# Mutating a helical minibinder against a bacterial thioredoxin family protein

The site on this bacterial thioredoxin family protein poses a mixed chemical problem. Hydrophobic side chains on a helix lie beside a strand rich in charged and polar groups, so a binder must cover nonpolar surface without stranding charges or hydrogen-bonding groups away from water. All structures and binding outcomes here are computed predictions, and none comes from an assay.

Target sequence: MDNKLKISTLEELEIILSSQKAVLLYFSTTSCNVGEALEPKIIALINSSFPKISFYSIDINFSPDIAAKFSAFVEPTILVFFEGKETIRKSRNISVFELQETIQRLYNLIFE

Starting minibinder, 85 residues: QEELEKEEDLERQAQVIGSEFGLIEPLFARKLAKMKENGASSEEFRKLIEDFREAFKEVIEQAEEFEEMEEELEEERRRRRKKKQ

A model of the two together, with the target as the first chain:
Amino acid sequence: MDNKLKISTLEELEIILSSQKAVLLYFSTTSCNVGEALEPKIIALINSSFPKISFYSIDINFSPDIAAKFSAFVEPTILVFFEGKETIRKSRNISVFELQETIQRLYNLIFE
Amino acid sequence: QEELEKEEDLERQAQVIGSEFGLIEPLFARKLAKMKENGASSEEFRKLIEDFREAFKEVIEQAEEFEEMEEELEEERRRRRKKKQ
Repeated sequence: MDNKLKISTLEELEIILSSQKAVLLYFSTTSCNVGEALEPKIIALINSSFPKISFYSIDINFSPDIAAKFSAFVEPTILVFFEGKETIRKSRNISVFELQETIQRLYNLIFE
Repeated sequence: QEELEKEEDLERQAQVIGSEFGLIEPLFARKLAKMKENGASSEEFRKLIEDFREAFKEVIEQAEEFEEMEEELEEERRRRRKKKQ
């Protein structure tokens, strides 16, 4: 039910992206009130509509090397990978509805 | 600082568009190969083609959004040039 896992190292992330078909990375900091309000909505979306996507949380301050590799310093930033390829990137004012529609199209292609 | 962030957003968006093509093309090839192996019907092939036609159309729409972002950045550059004159 709760797919929230924190990732702190590039080595860990590279294994995840190479071994899992669908991954959502949520970039934020613990001090970002917008990120705290949005994150539960994204977890709920994944659990209810996209159970084959694995959710991972990344703290930009604890893992600046990950943020640098993916150019994800704006909080919040959501990246979605299918088969190791970054296909969705949303930052700042993220519409959950728009995100859901964008994910749904590729999700159906991959998992149907 | 703000303009630099917009230029970085454009570069990242271009990379995402390229990554999406890099996902879709091999996926189509794999599904096509599997359907040939399994002896799929003409209707199944037609559905595969239509599903992937729609996926490529969506990538094209992202490229159009990218063009809109480039135009907005160019208009900002024009406004800055006018302010400096």

The binder's first helix runs across target residues E86, T87, L106, L109 and I110, while its second helix reaches target R105 and L109. Each design is made from, and compared with, the best sequence so far, called the parent sequence. All mutations are in the binder.

## Design 1: F to V at position 52, E to D at position 58

Against the parent sequence, this variant wins on predicted affinity. Both mutations shorten side chains on the second helix. V52 only grazes target L109, which F52 packed against, and binder I24 now packs there. D58 rests on target T102, giving up E58's salt bridge with target R105 as binder E61 forms one. Binder S19 also gains a hydrogen bond to the backbone of target E86. Smaller side chains may let the helices settle differently, though neither mutation is isolated. Both are carried forward.

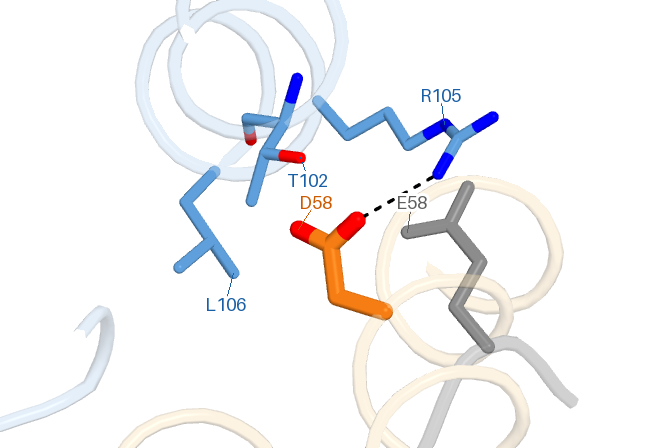
E to D at position 58 near target T102, R105 and L106, with the old side chain gray, the new one orange and target residues blue. Here and below, any dashes link polar atoms that lie close in one sampled model; the text follows the consensus of the predictions, so the two can differ.

## Design 2: R to E at position 12, L to F at position 23

Predicted engagement with the target fades sharply, and no reliable pose emerges. On the parent's first helix, R12 forms a salt bridge with target E86 and packs against target R89 despite their like charges, while L23 lies on target F82, E83 and T87. Glutamate could repel E86, and phenylalanine demands more room. The parent sequence stays.

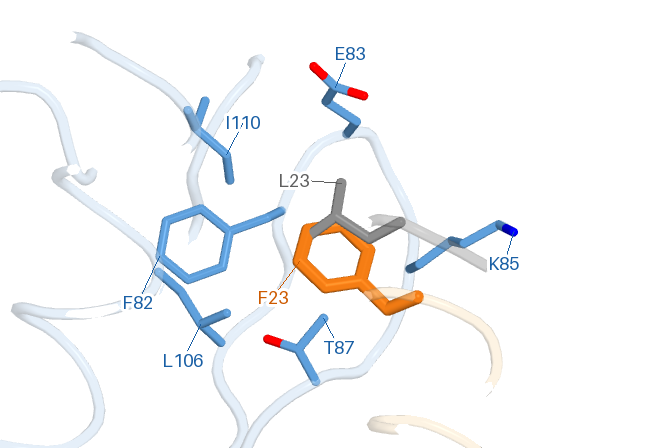
L to F at position 23, with target F82, E83, T87 and I110.

## Design 3: E to L at position 20, A to L at position 55

This variant shows far poorer predicted binding, with no dependable placement, and is dropped. Binder E20 packs on target T87 and L106, where leucine seems chemically reasonable. Binder A55, on the second helix, just brushes target R105, L106 and L109, and a larger side chain there may hold the proteins apart.

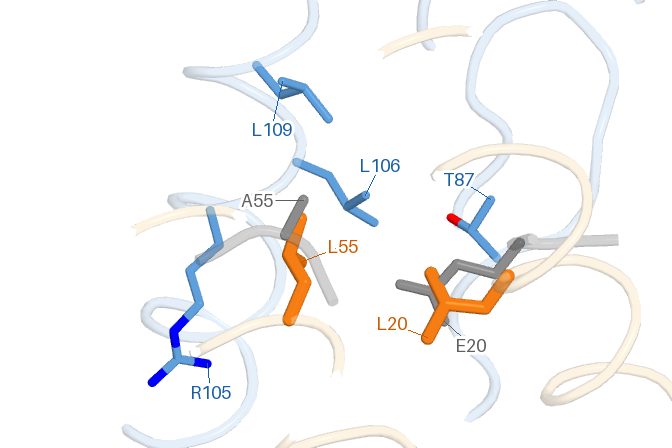
E to L at position 20 and A to L at position 55, with target T87, R105, L106 and L109.

## Design 4: R to H at position 12, L to I at position 27

By the model's reckoning, this variant binds about as well as the parent sequence, which is retained. H12 trades arginine's contacts with target E86 and R89 for packing and a hydrogen bond with target S71. I27 covers target L109 and I110 as leucine did, while binder S19 loses its backbone hydrogen bond. The salt bridge from position 12 thus appears replaceable.

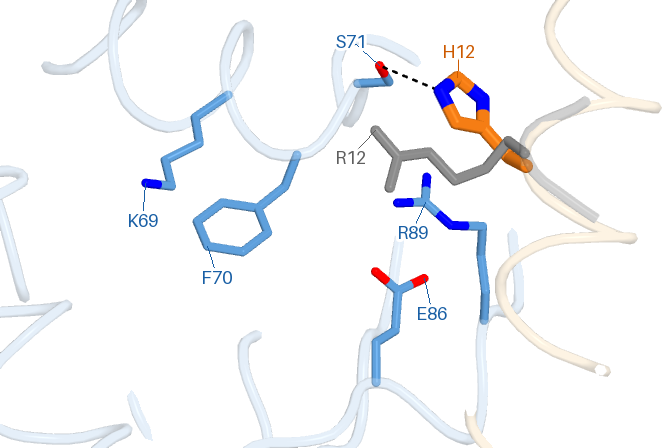
R to H at position 12, with target S71, E86 and R89.

## Design 5: E to Y at position 20, L to I at position 23

Compared with the parent sequence, this variant loses heavily on predicted affinity and has no trustworthy pose. Both positions lie against target T87, a turn apart on the binder's first helix. Tyrosine adds a bulky ring, and isoleucine branches closer to the backbone than leucine, so either could disturb the fit. Neither is kept.

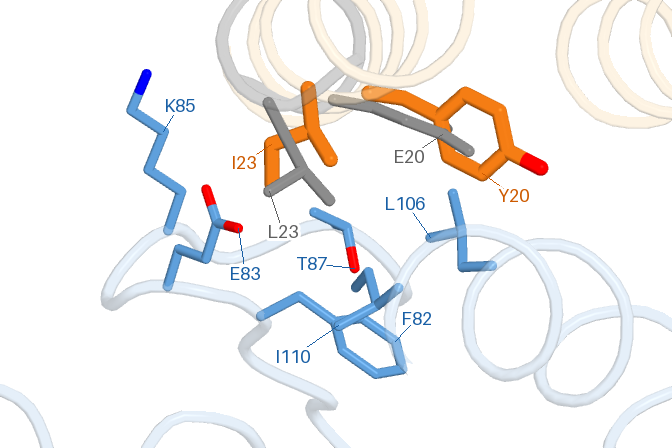
E to Y at position 20 and L to I at position 23, with target F82, T87 and L106.

## Design 6: D to W at position 58, Q to N at position 62

Modelled engagement falls steeply, leaving the binding mode unresolved. In the parent, D58 packs on target T102 and Q62 hydrogen-bonds to the backbone of target T87. Tryptophan may be too large for the first spot, and asparagine too short to reach the second. Both are discarded.

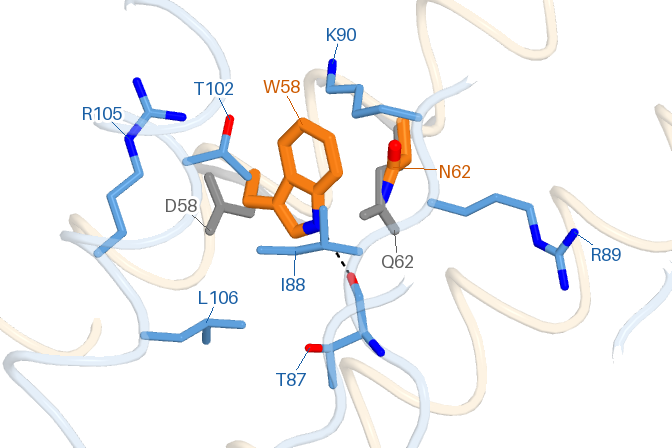
D to W at position 58 and Q to N at position 62, with target T87, T102 and R105.

## Design 7: L to Y at position 23, V to N at position 52, E to D at position 54

The variant shows much poorer computed binding, without a credible pose, and is set aside. Binder V52 and E54 make only glancing contact with target L109 and R105, respectively. L23 is more closely engaged, so a large, polar-tipped ring beside target F82 is a plausible cause, although the other mutations may contribute.

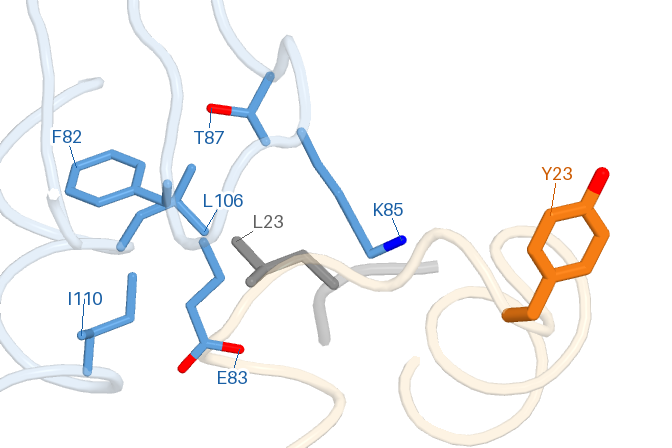
L to Y at position 23, laid onto the parent's pose, with target F82, E83 and T87.

## Design 8: L to E at position 23, A to N at position 55, E to Q at position 61

The model rates this variant a far weaker binder and cannot place it with certainty. Binder E23 would bring negative charge beside target F82 and the acidic E83. N55 adds polar bulk near the target's leucines, and Q61 cannot keep the salt bridge with target R105. Any of these could matter, and none is kept.

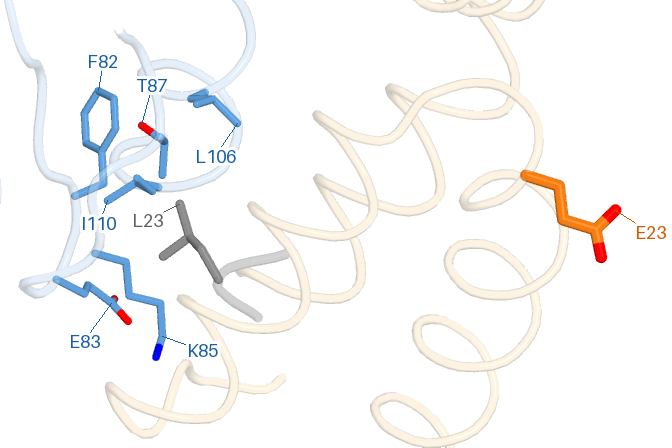
L to E at position 23, laid onto the parent's pose, with target F82, E83 and T87.

## Design 9: L to V at position 27, D to E at position 58

Against the parent sequence, predicted affinity drops far, and the pose is uncertain. Valine may be too short to cover target L109 and I110 as leucine and isoleucine do. Glutamate restores the starting residue at position 58, near target T102, but now alongside binder V52. That residue allowed a pose at the start, which casts some suspicion on V27. The parent is unchanged.

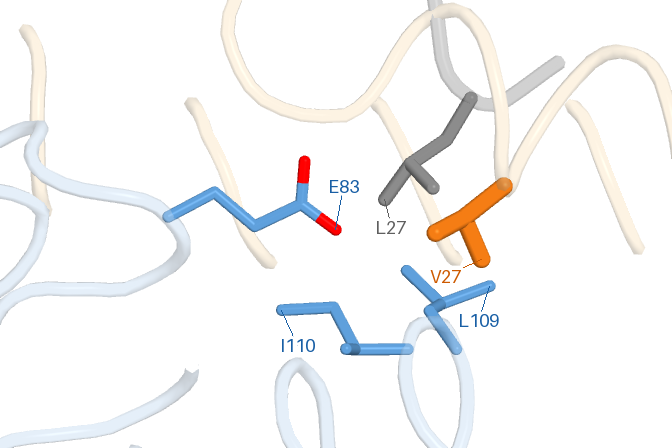
L to V at position 27, with target E83, L109 and I110.

## Design 10: E to L at position 20, E to G at position 54

Engagement likely fades in the model, so the parent sequence stands. L20 packs on target T87 and L106 as glutamate did. The backbone of G54 hydrogen-bonds to target R105 and binder D51 gains packing on target L109, but binder I24 loses contact with target L106 and L109. That loss, or glycine's tendency to destabilize helices, may outweigh the gains.

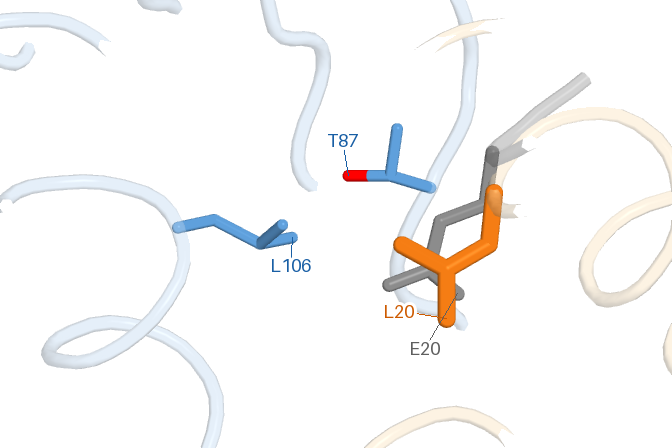
E to L at position 20, with target T87 and L106.

## Design 11: S to N at position 19, E to F at position 20

This variant shows poorer predicted binding and is not adopted. N19 preserves serine's hydrogen bond to the backbone of target E86 and adds packing on target K85. F20 touches target L106 but no longer T87, and binder L23 also leaves T87 while gaining target I110. The ring may lift the first helix off the strand.

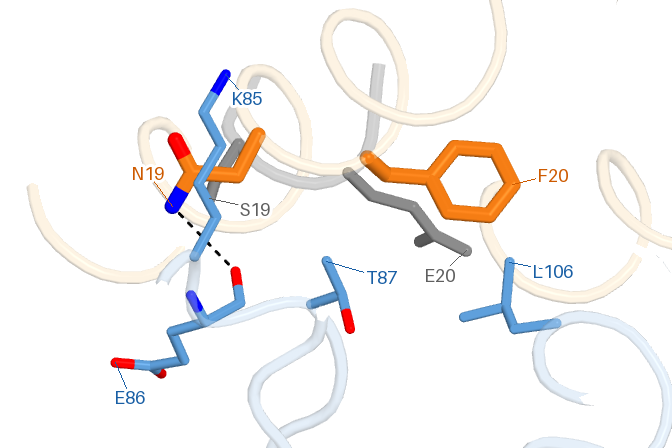
S to N at position 19 and E to F at position 20, with target K85, E86, T87 and L106.

## Design 12: R to K at position 12, A to L at position 55

By the model's reckoning, this is a much weaker binder, with no settled pose, and it is rejected. Lysine keeps the charge with which binder R12 pairs with target E86. Since even histidine is tolerated there, suspicion falls more on L55, which is shared with design 3 and may crowd the target helix.

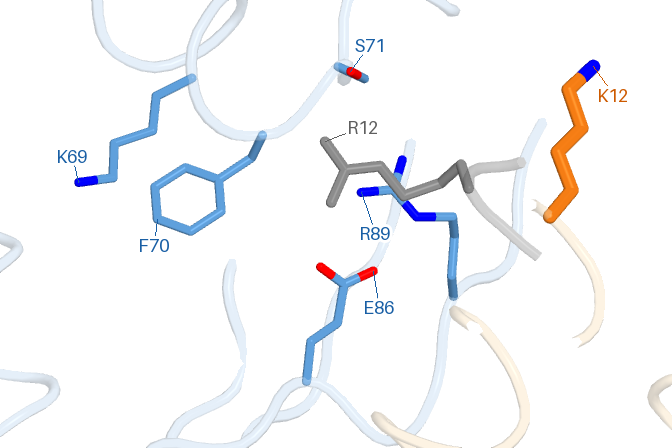
R to K at position 12, laid onto the parent's pose, with target S71, E86 and R89.

## Design 13: V to T at position 16, E to L at position 20

Against the parent sequence, this variant wins on predicted affinity by a wide margin, and both mutations are carried forward. On the first helix, V16 packed on target E86, T87 and R89. The similarly sized T16 packs on E86, T87 and I88, and its hydroxyl allows a hydrogen bond to E86. L20 puts a nonpolar side chain in place of a charge against target T87 and L106.

Binder E61 gains a salt bridge with target K90 and a hydrogen bond to target T102, while binder S19 loses its backbone hydrogen bond and I24 leaves target L106. The pair plausibly matches polar to polar and nonpolar to nonpolar. L20 also appears in designs 3 and 10, so its effect seems to depend on accompanying mutations, and T16 is never tested alone.

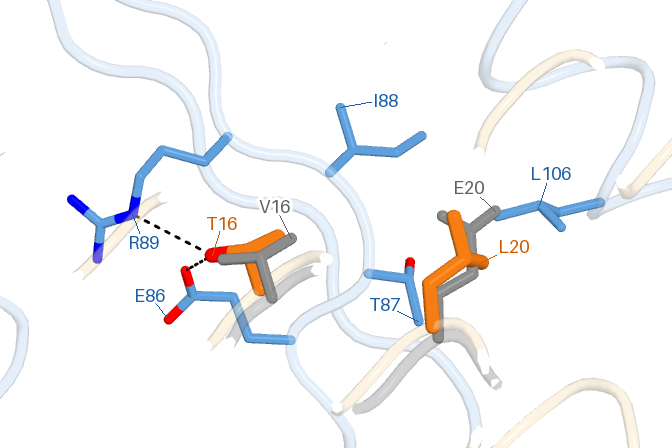
V to T at position 16 and E to L at position 20, with target E86, T87, I88 and L106.

## Design 14: L to F at position 23, E to K at position 61

Predicted engagement weakens, and the parent sequence stays. F23 keeps leucine's contacts and extends to target K85, L106 and I110, while binder S19 and G22 gain hydrogen bonds to the strand. However, K61 forfeits the salt bridges with target K90 and R105 and the hydrogen bond to T102, and binder K31 stops packing on target L109. The charge reversal probably costs more than any added packing returns.

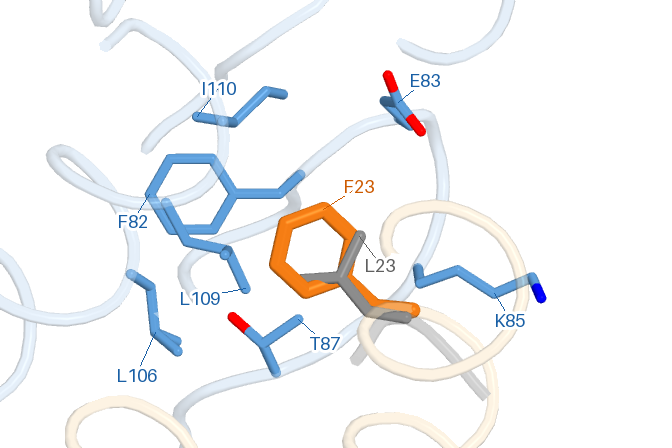
L to F at position 23, with target F82, K85, T87, L106 and I110.

## Design 15: R to Q at position 12, L to V at position 23, E to L at position 54

The variant shows far poorer modelled binding, with no reliable pose, and is dropped. Glutamine removes the charge of binder R12, which here packs on target F70, S71 and R89 and pairs with E86. V23 may fall short of target F82, and L54 removes an acid near target R105. Their effects cannot be separated.

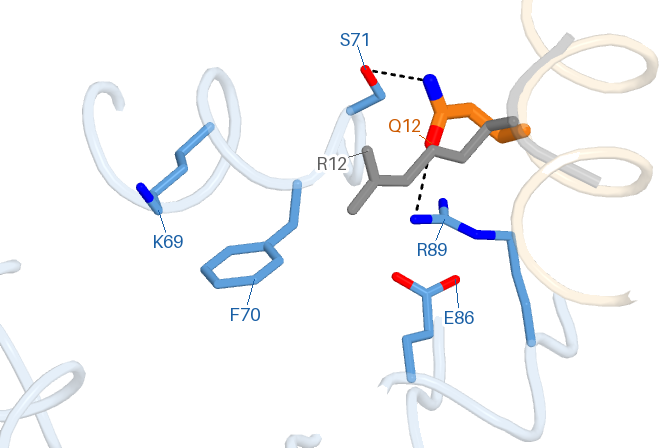
R to Q at position 12, with target F70, S71, E86 and R89.

## Design 16: E to Q at position 5, N to K at position 38, D to N at position 51

The model rates this variant a stronger binder, and all three mutations are carried forward. Positions 5 and 38 make no steady target contact before or after. On the second helix, D51 sat near the like-charged target E112, whereas neutral N51 hydrogen-bonds to it and packs on target N108 and L109. Binder K31 loses packing on L109. Relief of repulsion is the likeliest explanation, though all three mutations make the binder less negative.

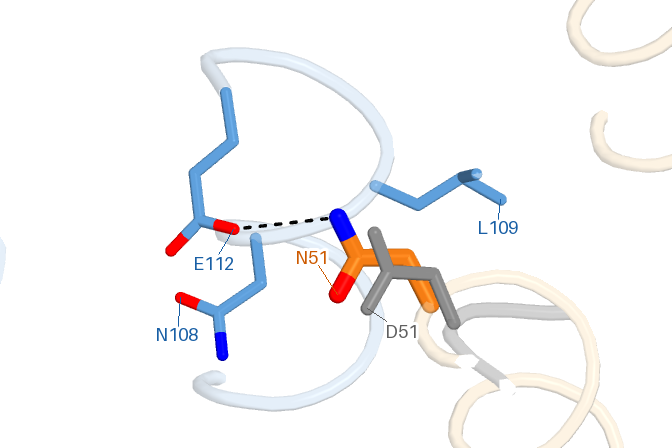
D to N at position 51, with target N108, L109 and E112.

## Design 17: N to D at position 51, E to G at position 54, E to L at position 67

Against the parent sequence, this variant loses heavily on predicted affinity and is discarded. D51 still packs on target L109 but loses N108 and the hydrogen bond to E112. G54 again bonds to target R105 through its backbone, and position 67 has no steady target contact. Binder K31 regains packing on L109, but T16, L23 and I24 lose target I88, T87 and L109, respectively. The restored acid and the flexible glycine may together unseat the binder.

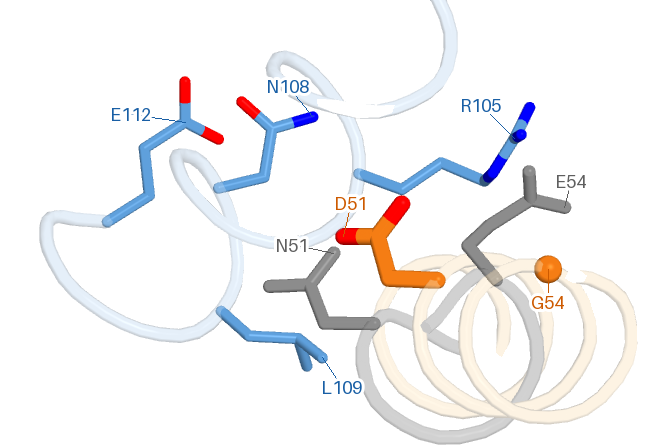
N to D at position 51 and E to G at position 54, with target R105, N108, L109 and E112.

## What the predictions favor at this site

Design 16 is the overall best. It is predicted to bind far better than the starting sequence, and its modelled interface is well defined.

Final sequence: QEELQKEEDLERQAQTIGSLFGLIEPLFARKLAKMKEKGASSEEFRKLIENVREAFKDVIEQAEEFEEMEEELEEERRRRRKKKQ

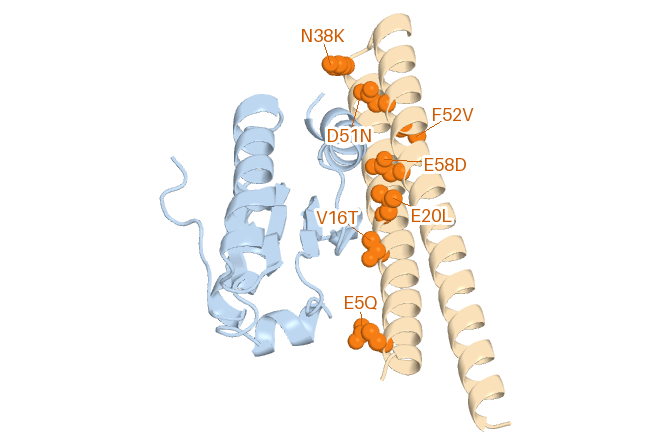
The whole final complex, with the target pale blue, the binder pale orange and side chains that differ from the start as orange spheres.

The predictions favor medium-sized aliphatic side chains along the binder's first helix: L20, L23, I24 and L27 cover target F82, T87, L106, L109 and I110. Isoleucine also appears acceptable at position 27. Toward the strand, a small hydroxyl-bearing residue at 16, paired with L20, suits target E86. Position 12 accommodates arginine or histidine near target S71.

Around this core, they favor complementary polar groups. Binder D58, E61 and E65 face basic target R105 and K90, and Q62 reaches the backbone of target T87. Binder R30 pairs with target E83, while K47 and neutral N51 meet target E112.

Because mutations come in groups, the cautions are inferences. The predictions disfavor aromatic rings at binder position 20, replacing L23, shortening L27, enlarging A55, glycine at 54, tryptophan at 58, an acid at 51 and losing the acid at 61.